The starting design is a helical minibinder of 73 residues, modelled against a glyoxalase from the Bacteroidota/Chlorobiota group. It lies across several strands of the target and the loops around them.

Target sequence: MKDSKDQTDNVDTTPKVTGIGGIFFYSDNPEETKDWYAKNLGIEVNEWGSASFESRNLNKPDEVNSLQWKPFKKGDEYFAPSKKDFMINYQVQNIEALIIKLKENGVTILDSMATYDFGKFIHILDAEGNKIELWESN

Starting design: GSELDKELEEILENDELIDENAEEIFRALFRIASEVGVDKLIVNAILLTYRGYDPETKRKIIKALAREIKRAQ

Modelled complex:
């Protein structure tokens, strides 16, 4: 029986994806890619080649969500061991419990949790060998 | 300035220092940004996009982080 009607008393802690935090992809020539996207789609990058797409969080109206869009120079190993030219960063909640669930399901975990003051992240492979970055912001 | 201000200016003016010590400098500045209260959205954007191997990009990000720390003081 639910004694309270206030959602703050029943915060959802289910380990799951809650959004997309980043769209990353290889480009043979990031400067040409930057120019093409600026000219044709109006995407302007900052001084290091990333664009931020900010939105209001409908469930927490005082918060702003951020999505990072960035072409990376082809030739690095950033998305290794994936052979695909992209990586998606998913925002998650309860990342520790999510990793336990993923291990139980046999998902390949690529590294250890990297913990920073502002959040934590870890990498996995999906069923087709795409590298995925999971990120929980504090 | 402060001692931190002098260190930040050295980073901003010395590309070779950055190039030779990029990972160490980035991690130190990232921790300092947390301590001085740089805007979380800015810090997250920097963290999520630093991970390229391109030295020019790393240098630009490190300098941007140094500037944000100076602004937050």
């Amino acid at each position: 029986m639910k004694d309270s009607k206030d959602q703050t008393d029943n915060v959802d802690t289910t380990p799951k994806v809650t959004g997309i935090g980043g769209i990353f992809f290889y480009s043979d020539n990031p400067e040409e890619t930057k120019d093409w996207y600026a000219k044709n789609l109006g995407i302007e990058v900052n001084e290091w080649g990333s664009a931020s797409f900010e939105s209001r969080n409908l469930n927490k109206p005082d918060e702003v969500n951020s999505l990072q869009w960035k072409p990376f120079k082809k030739g690095d190993e950033y998305f290794a061991p994936s052979k695909k030219d992209f990586m998606i960063n998913y925002q998650v909640q309860n990342i520790e419990a999510l990793i336990i669930k993923l291990k139980e399901n046999g998902v390949t975990i690529l590294d250890s949790m990297a913990t920073y003051d502002f959040g934590k992240f870890i990498h996995i492979l999906d069923a087709e060998g795409n590298k995925i970055e999971l990120w929980e912001s504090n | 300035g402060s001692e931190l201000d002098k260190e930040l200016e050295e980073i901003l003016e010395n590309d070779e220092l950055i190039d030779e010590n990029a990972e160490e400098i980035f991690r130190a500045l990232f921790r300092i940004a947390s301590e001085v209260g740089v805007d979380k959205l800015i810090v997250n954007a920097i963290l999520l996009t630093y991970r390229g191997y391109d030295p020019e990009t790393k240098r630009k990000i490190i300098k941007a982080l140094a500037r944000e720390i100076k602004r937050a003081q």

The binder's third helix supplies much of the interface, with Asn44 and Leu48 against target Trp135, and Leu47 against target Tyr116 and Phe121. Just past that helix, binder Arg51 forms a salt bridge with target Glu133. Helix 2 covers the target's stretch from Tyr116 to Phe118, while helix 4 meets the target loop bearing Glu47 and Trp48.

Every structure here is a prediction, and every effect is computed from the predicted interface, with nothing measured. Each trial makes one replacement in the incumbent, the best design so far.

Q: What does p.Asn44Phe do in the binder's third helix?

A: Predicted binding is weaker, and the starting design remains the incumbent. Asn44 rests against target Trp135, but the phenylalanine variant cannot be placed reliably, so its contacts are unknown. A large ring may simply not fit where the small polar amide sits.

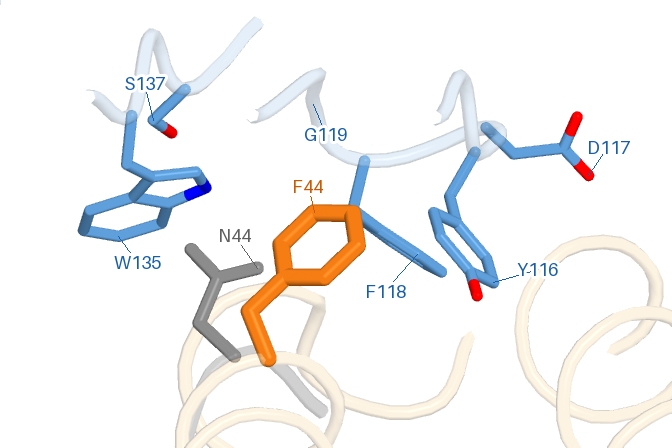
The p.Asn44Phe variant laid onto the earlier pose, with the old side chain gray, the new one orange, and target residues including Phe118, Trp135 and Ser137 blue. Here and below, any dashes link polar atoms that lie close in one sampled model; the text goes by what most predictions agree on, which may be fewer bonds.

Q: How does p.Lys40Gln, earlier in the same helix, fare?

A: The modelled interface is about as good as before, so Lys40 stays. The lysine donates a hydrogen bond to the backbone of target Asn138, whereas glutamine finds no lasting partner. That suggests neither this bond nor the positive charge contributes much.

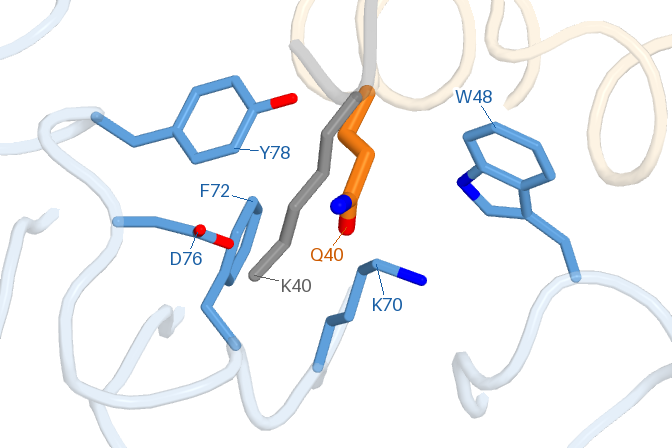
The p.Lys40Gln replacement, with the old binder laid onto the new pose and target Trp48, Lys70, Phe72, Asp76 and Tyr78 drawn.

Q: What follows from p.Thr49Ser, which removes a methyl group in helix 3?

A: Predicted binding is essentially unchanged, and the incumbent stands. Thr49 hydrogen-bonds to target Trp48 and leans on target Gln68 and Lys70. Serine keeps a hydroxyl, which bonds to target Trp48, Ser50 and Gln68. Helix 2 also adjusts: binder Glu23 and Phe26 reach target Tyr116, while binder Phe30 loses touch with it. Extra hydrogen bonds need not bring a net gain, perhaps because polar groups must give up water to form them.

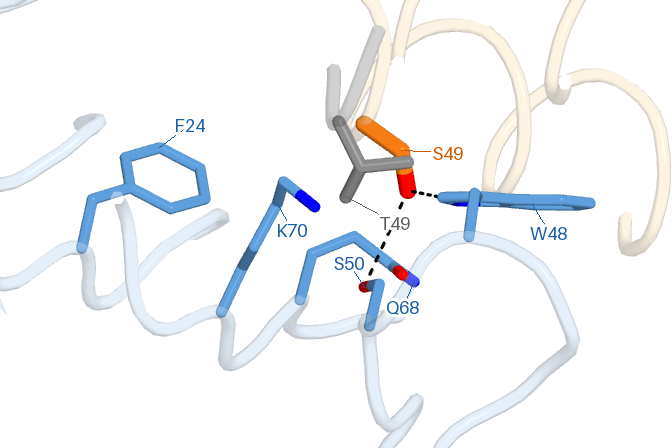
The site of p.Thr49Ser, among target Phe24, Trp48, Ser50, Gln68 and Lys70.

Q: What about p.Arg51Met, in the binder loop after helix 3?

A: This replacement is predicted to diminish binding and is set aside. Methionine is long and flexible like arginine, but it has no charge to pair with target Glu133. The variant yields no trustworthy pose, so the missing salt bridge is a likely cause that cannot be confirmed from its contacts.

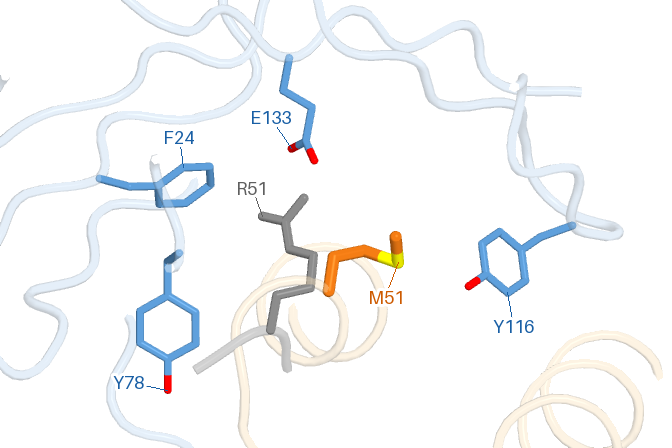
A close view of p.Arg51Met with target Phe24, Tyr78, Tyr116 and Glu133.

Q: How does the design respond to p.Leu48Ala in helix 3?

A: The modelled interface deteriorates, so leucine is retained. Binder Leu48 lies against target Gln68 and Trp135, both on strands. Where the alanine variant sits is uncertain, but a lone methyl group would probably leave much of that surface uncovered.

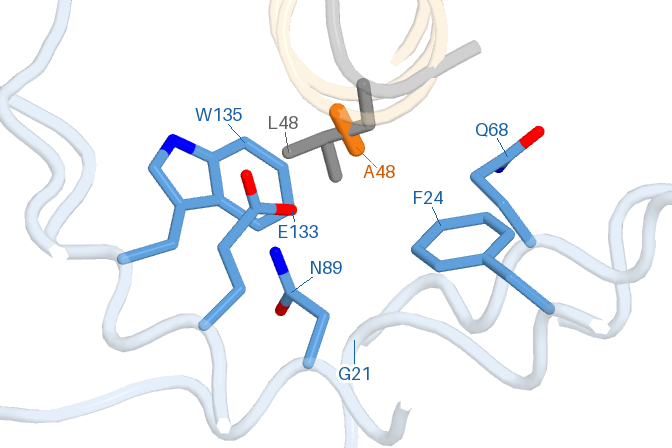
The p.Leu48Ala replacement beside target residues including Gly21, Gln68 and Trp135.

Q: What happens with p.Ala64Trp, in the binder's fourth helix?

A: Predicted binding holds about level, and the replacement is not adopted. Both side chains touch target Trp48. With tryptophan present, however, binder Ile46 loses its contact with that ring, binder Thr49 loses its hydrogen bond to it, and binder Arg67 no longer pairs with target Glu47. The larger residue seems to trade its neighbours' interactions for its own.

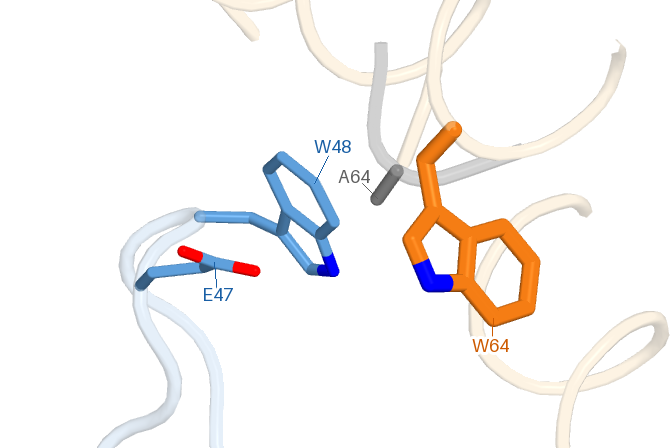
Target Glu47 and Trp48 alongside the binder's p.Ala64Trp.

Q: What is the effect of p.Phe30Leu in helix 2?

A: The modelled interface improves greatly, and this variant becomes the incumbent. Leucine touches the same target residues as phenylalanine, Tyr116 and Phe118, and binder Ala33 now reaches Phe118 as well. A plausible reading is that the smaller side chain, still hydrophobic, lets the helix settle more comfortably against these rings. The contacts change only modestly for so large an effect.

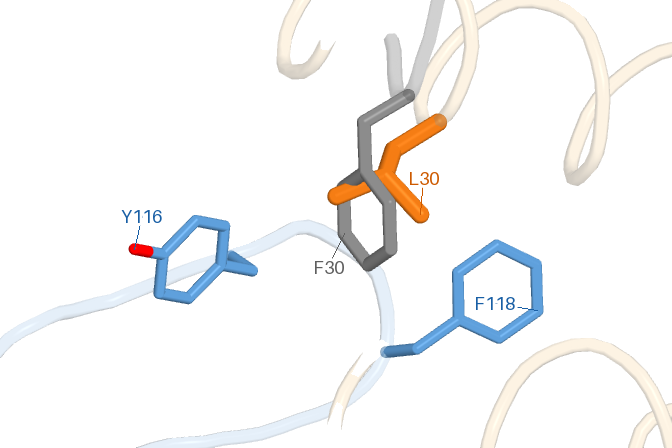
The p.Phe30Leu replacement with target Tyr116 and Phe118.

Q: With Leu30 in place, what does p.Ile46Met do in helix 3?

A: It is predicted to boost binding and is carried forward. Target Trp48 is the partner both before and after, so the contacts alone do not explain the gain. Methionine is unbranched and more flexible than isoleucine, and its sulfur interacts well with aromatic rings, which may give it a better fit against the indole.

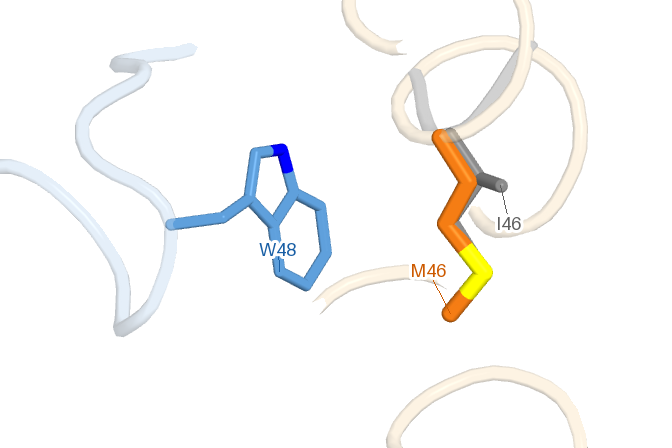
A close view of p.Ile46Met next to target Trp48.

Q: Back at binder position 40, how does p.Lys40Tyr turn out?

A: Predicted binding is weaker, leaving the incumbent as it is. In this design Lys40 touches target Phe118 and bonds to the backbone of target Asn138. Tyrosine keeps the Phe118 contact but bonds to the backbone of target Val64 instead. Since glutamine gives up the Asn138 bond at no evident cost, the trouble more likely lies in accommodating a bulky, rigid ring.

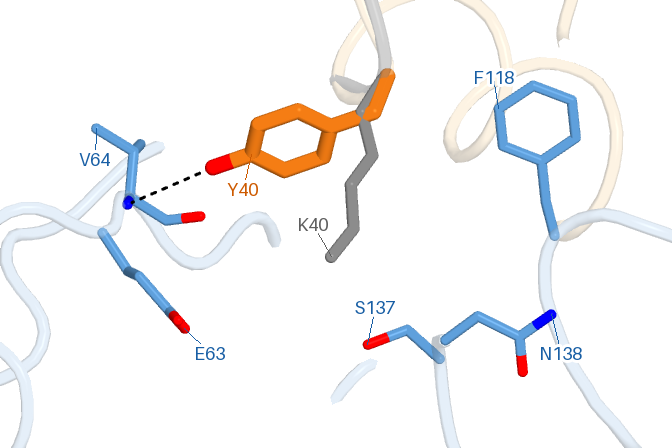
The site of p.Lys40Tyr, with target Glu63, Val64, Phe118, Ser137 and Asn138.

Q: What comes of p.Tyr53Ser, in the loop between helices 3 and 4?

A: Predicted binding is stronger, and Ser53 joins Leu30 and Met46 in the incumbent. Binder Tyr53 lies against target Glu77 and Tyr78, and its backbone bonds to target Asp76. Serine only grazes target Lys70 and Phe72. Elsewhere, though, binder Leu48 gains contact with target Gly21, and the backbone of binder Arg51 bonds to target Tyr78. Removing the ring may allow these more central residues to seat better.

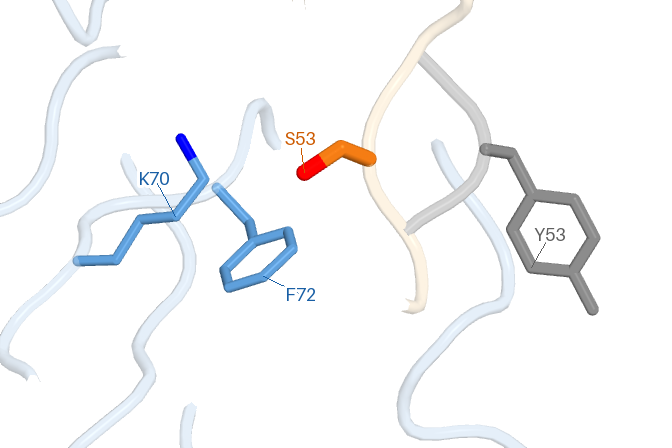
The p.Tyr53Ser replacement near target Lys70 and Phe72, with the old binder laid onto the new pose.

Q: How does p.Arg27Phe in helix 2 compare with the incumbent?

A: The modelled interface deteriorates, and arginine stays. Arg27 runs along target Tyr116 and hydrogen-bonds to the backbone of target Thr115. Phenylalanine preserves the packing but cannot make the bond. Binder Leu30 also loses target Phe118, and binder Arg51 loses its hydrogen bond to target Tyr116. New contacts elsewhere, with target Asp117 and Tyr78, apparently fail to compensate.

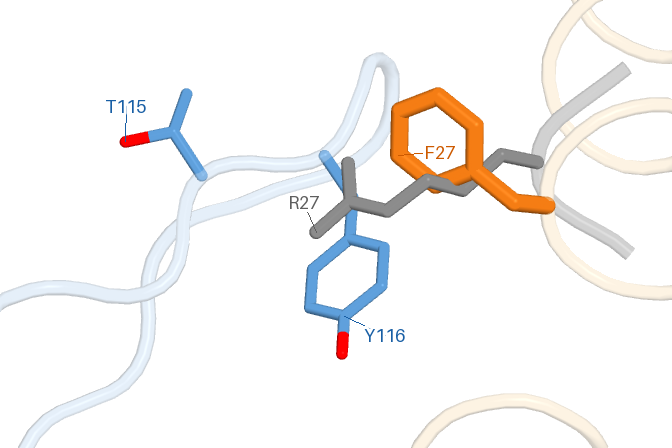
Target Thr115 and Tyr116 beside the binder's p.Arg27Phe.

Q: What does p.Lys40Thr change in helix 3?

A: It makes little difference to predicted binding and is not kept. By now Lys40 only brushes target Phe118, Ser137 and Asn138, and threonine has just a glancing contact with Phe118. The hydrogen bond from binder Asn44 to target Ser137 disappears without a clear penalty. Position 40 looks peripheral, accepting several polar side chains even though tyrosine fares worse.

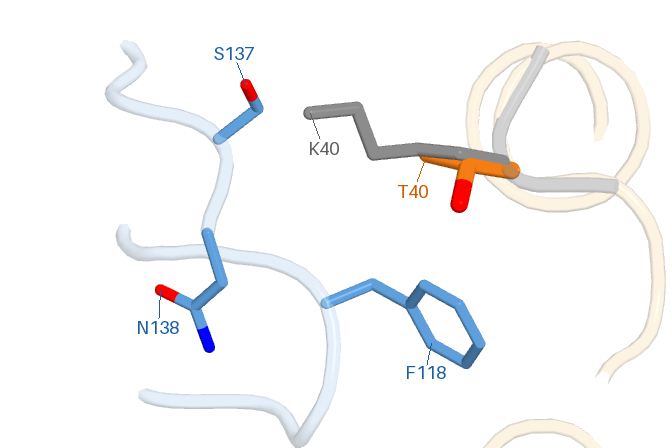
A close view of p.Lys40Thr with target Phe118, Ser137 and Asn138.

Q: And p.Lys60Ile, in helix 4?

A: The modelled interface is neither clearly better nor worse, so the incumbent is unchanged. Lys60 rests on target Trp48, and isoleucine does the same while also touching target Glu47. Lysine's hydrocarbon stem may already provide the nonpolar surface that is useful here.

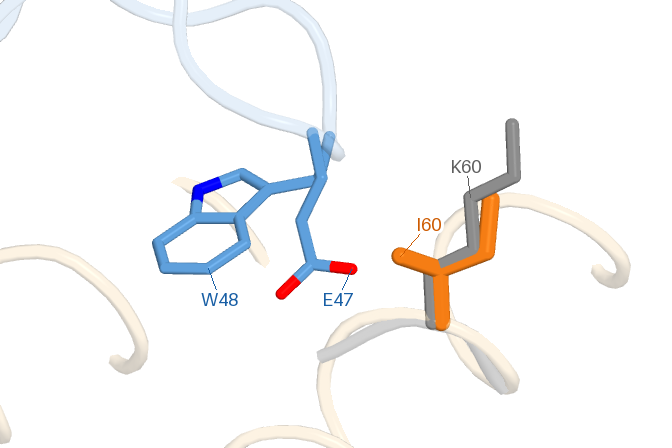
The p.Lys60Ile replacement next to target Glu47 and Trp48.

Q: What is the result of p.Leu47Val in helix 3?

A: The replacement is predicted to diminish binding, and Leu47 remains. Leucine spans target Tyr116 and Phe121, while the shorter valine touches Phe121 and Trp135 and lets go of Tyr116. Binder Leu30 and Leu48 also lose their respective contacts with target Phe118 and Gly21, although some contacts form elsewhere. Leucine's reach probably matters in this aromatic cluster, and valine's branching near the backbone is also less favorable in a helix.

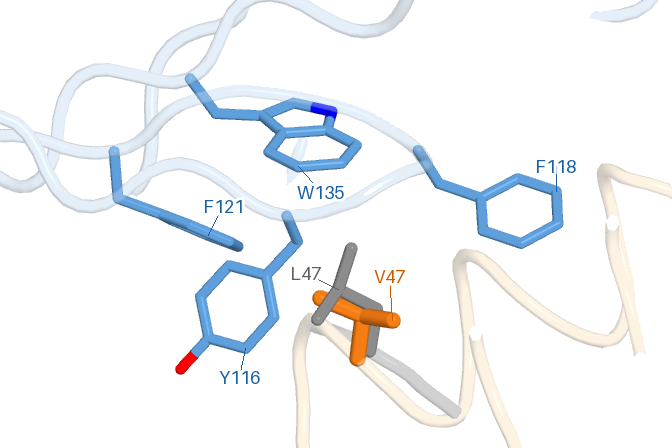
The site of p.Leu47Val, among target Tyr116, Phe118, Phe121 and Trp135.

Q: Returning to binder position 49, how does p.Thr49Leu fare?

A: Predicted binding is weaker, so threonine is kept. Leucine touches target Trp48, Ser50, Gln68, Lys70 and Phe72, a broader patch than threonine covers, but it cannot hydrogen-bond to Trp48. Among other shifts, the backbone bond from binder Arg51 to target Tyr78 is lost. Given that serine is tolerated in the starting design, the position appears to suit a small residue with a hydroxyl.

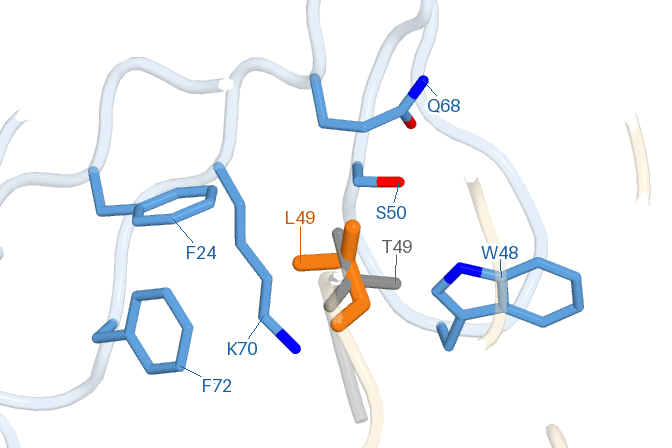
The p.Thr49Leu replacement with target residues including Trp48, Ser50, Gln68, Lys70 and Phe72.

Q: What happens next door with p.Leu48Phe?

A: The modelled interface deteriorates, and the replacement is dropped. Phenylalanine retains leucine's contacts with target Gly21, Gln68, Phe121 and Trp135, and extends to target Asn89. However, binder Thr49 comes away from target Ser50 and Gln68, and binder Asn44 loses its bond to target Ser137. The ring may prop the helix away from the surface. With alanine also unfavorable, leucine seems close to the size this spot accepts.

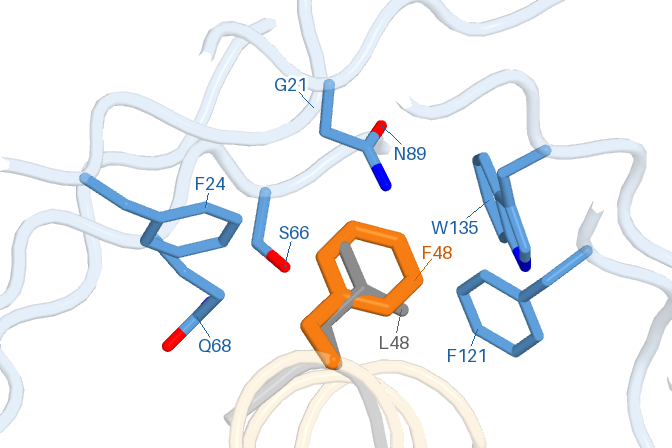
A close view of p.Leu48Phe among target residues including Gly21, Gln68, Asn89, Phe121 and Trp135.

The best design overall carries p.Phe30Leu, p.Ile46Met and p.Tyr53Ser. Its predicted binding is far stronger than that of the starting design, and its interface is modelled with confidence.

Final design: GSELDKELEEILENDELIDENAEEIFRALLRIASEVGVDKLIVNAMLLTYRGSDPETKRKIIKALAREIKRAQ

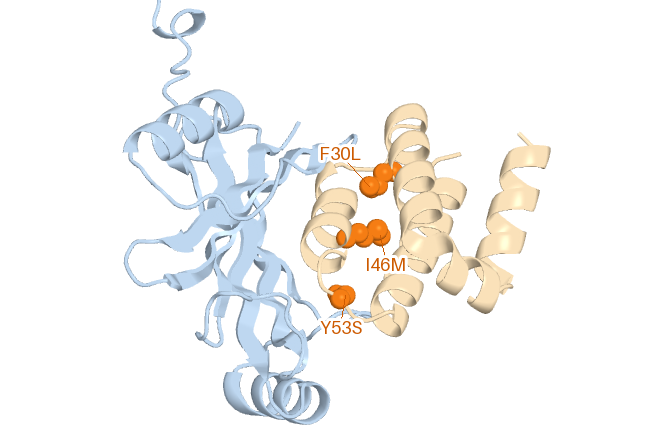
The whole final complex, with the target pale blue, the binder pale orange and the side chains that differ from the start as orange spheres.

Against this target, the predictions favor medium-sized hydrophobic side chains laid against its aromatic rings. Binder Leu47 and Leu48 cover the patch around target Phe121 and Trp135, binder Leu30 suits target Tyr116 and Phe118 much better than phenylalanine does, and binder Met46 is preferred to isoleucine beside target Trp48.

Around that core, they favor particular polar residues on the binder: Arg51 to pair with target Glu133, Arg27 to reach the backbone of target Thr115, threonine or serine at 49 to bond with target Trp48, and the compact Asn44 against target Trp135. Serine does better than tyrosine at loop position 53. Binder positions 60 and 64 tolerate the replacements tried, as position 40 does glutamine and threonine, but none of these offers a predicted gain.

The predictions argue against shortening the binder's Leu47 or Leu48, swapping Thr49 or Arg51 for a nonpolar residue, and placing aromatic rings at positions 27, 30, 40, 44, 48 or 53. A side chain that touches more of this target can still make a poorer modelled interface, so each replacement is best judged together with what happens to its neighbours.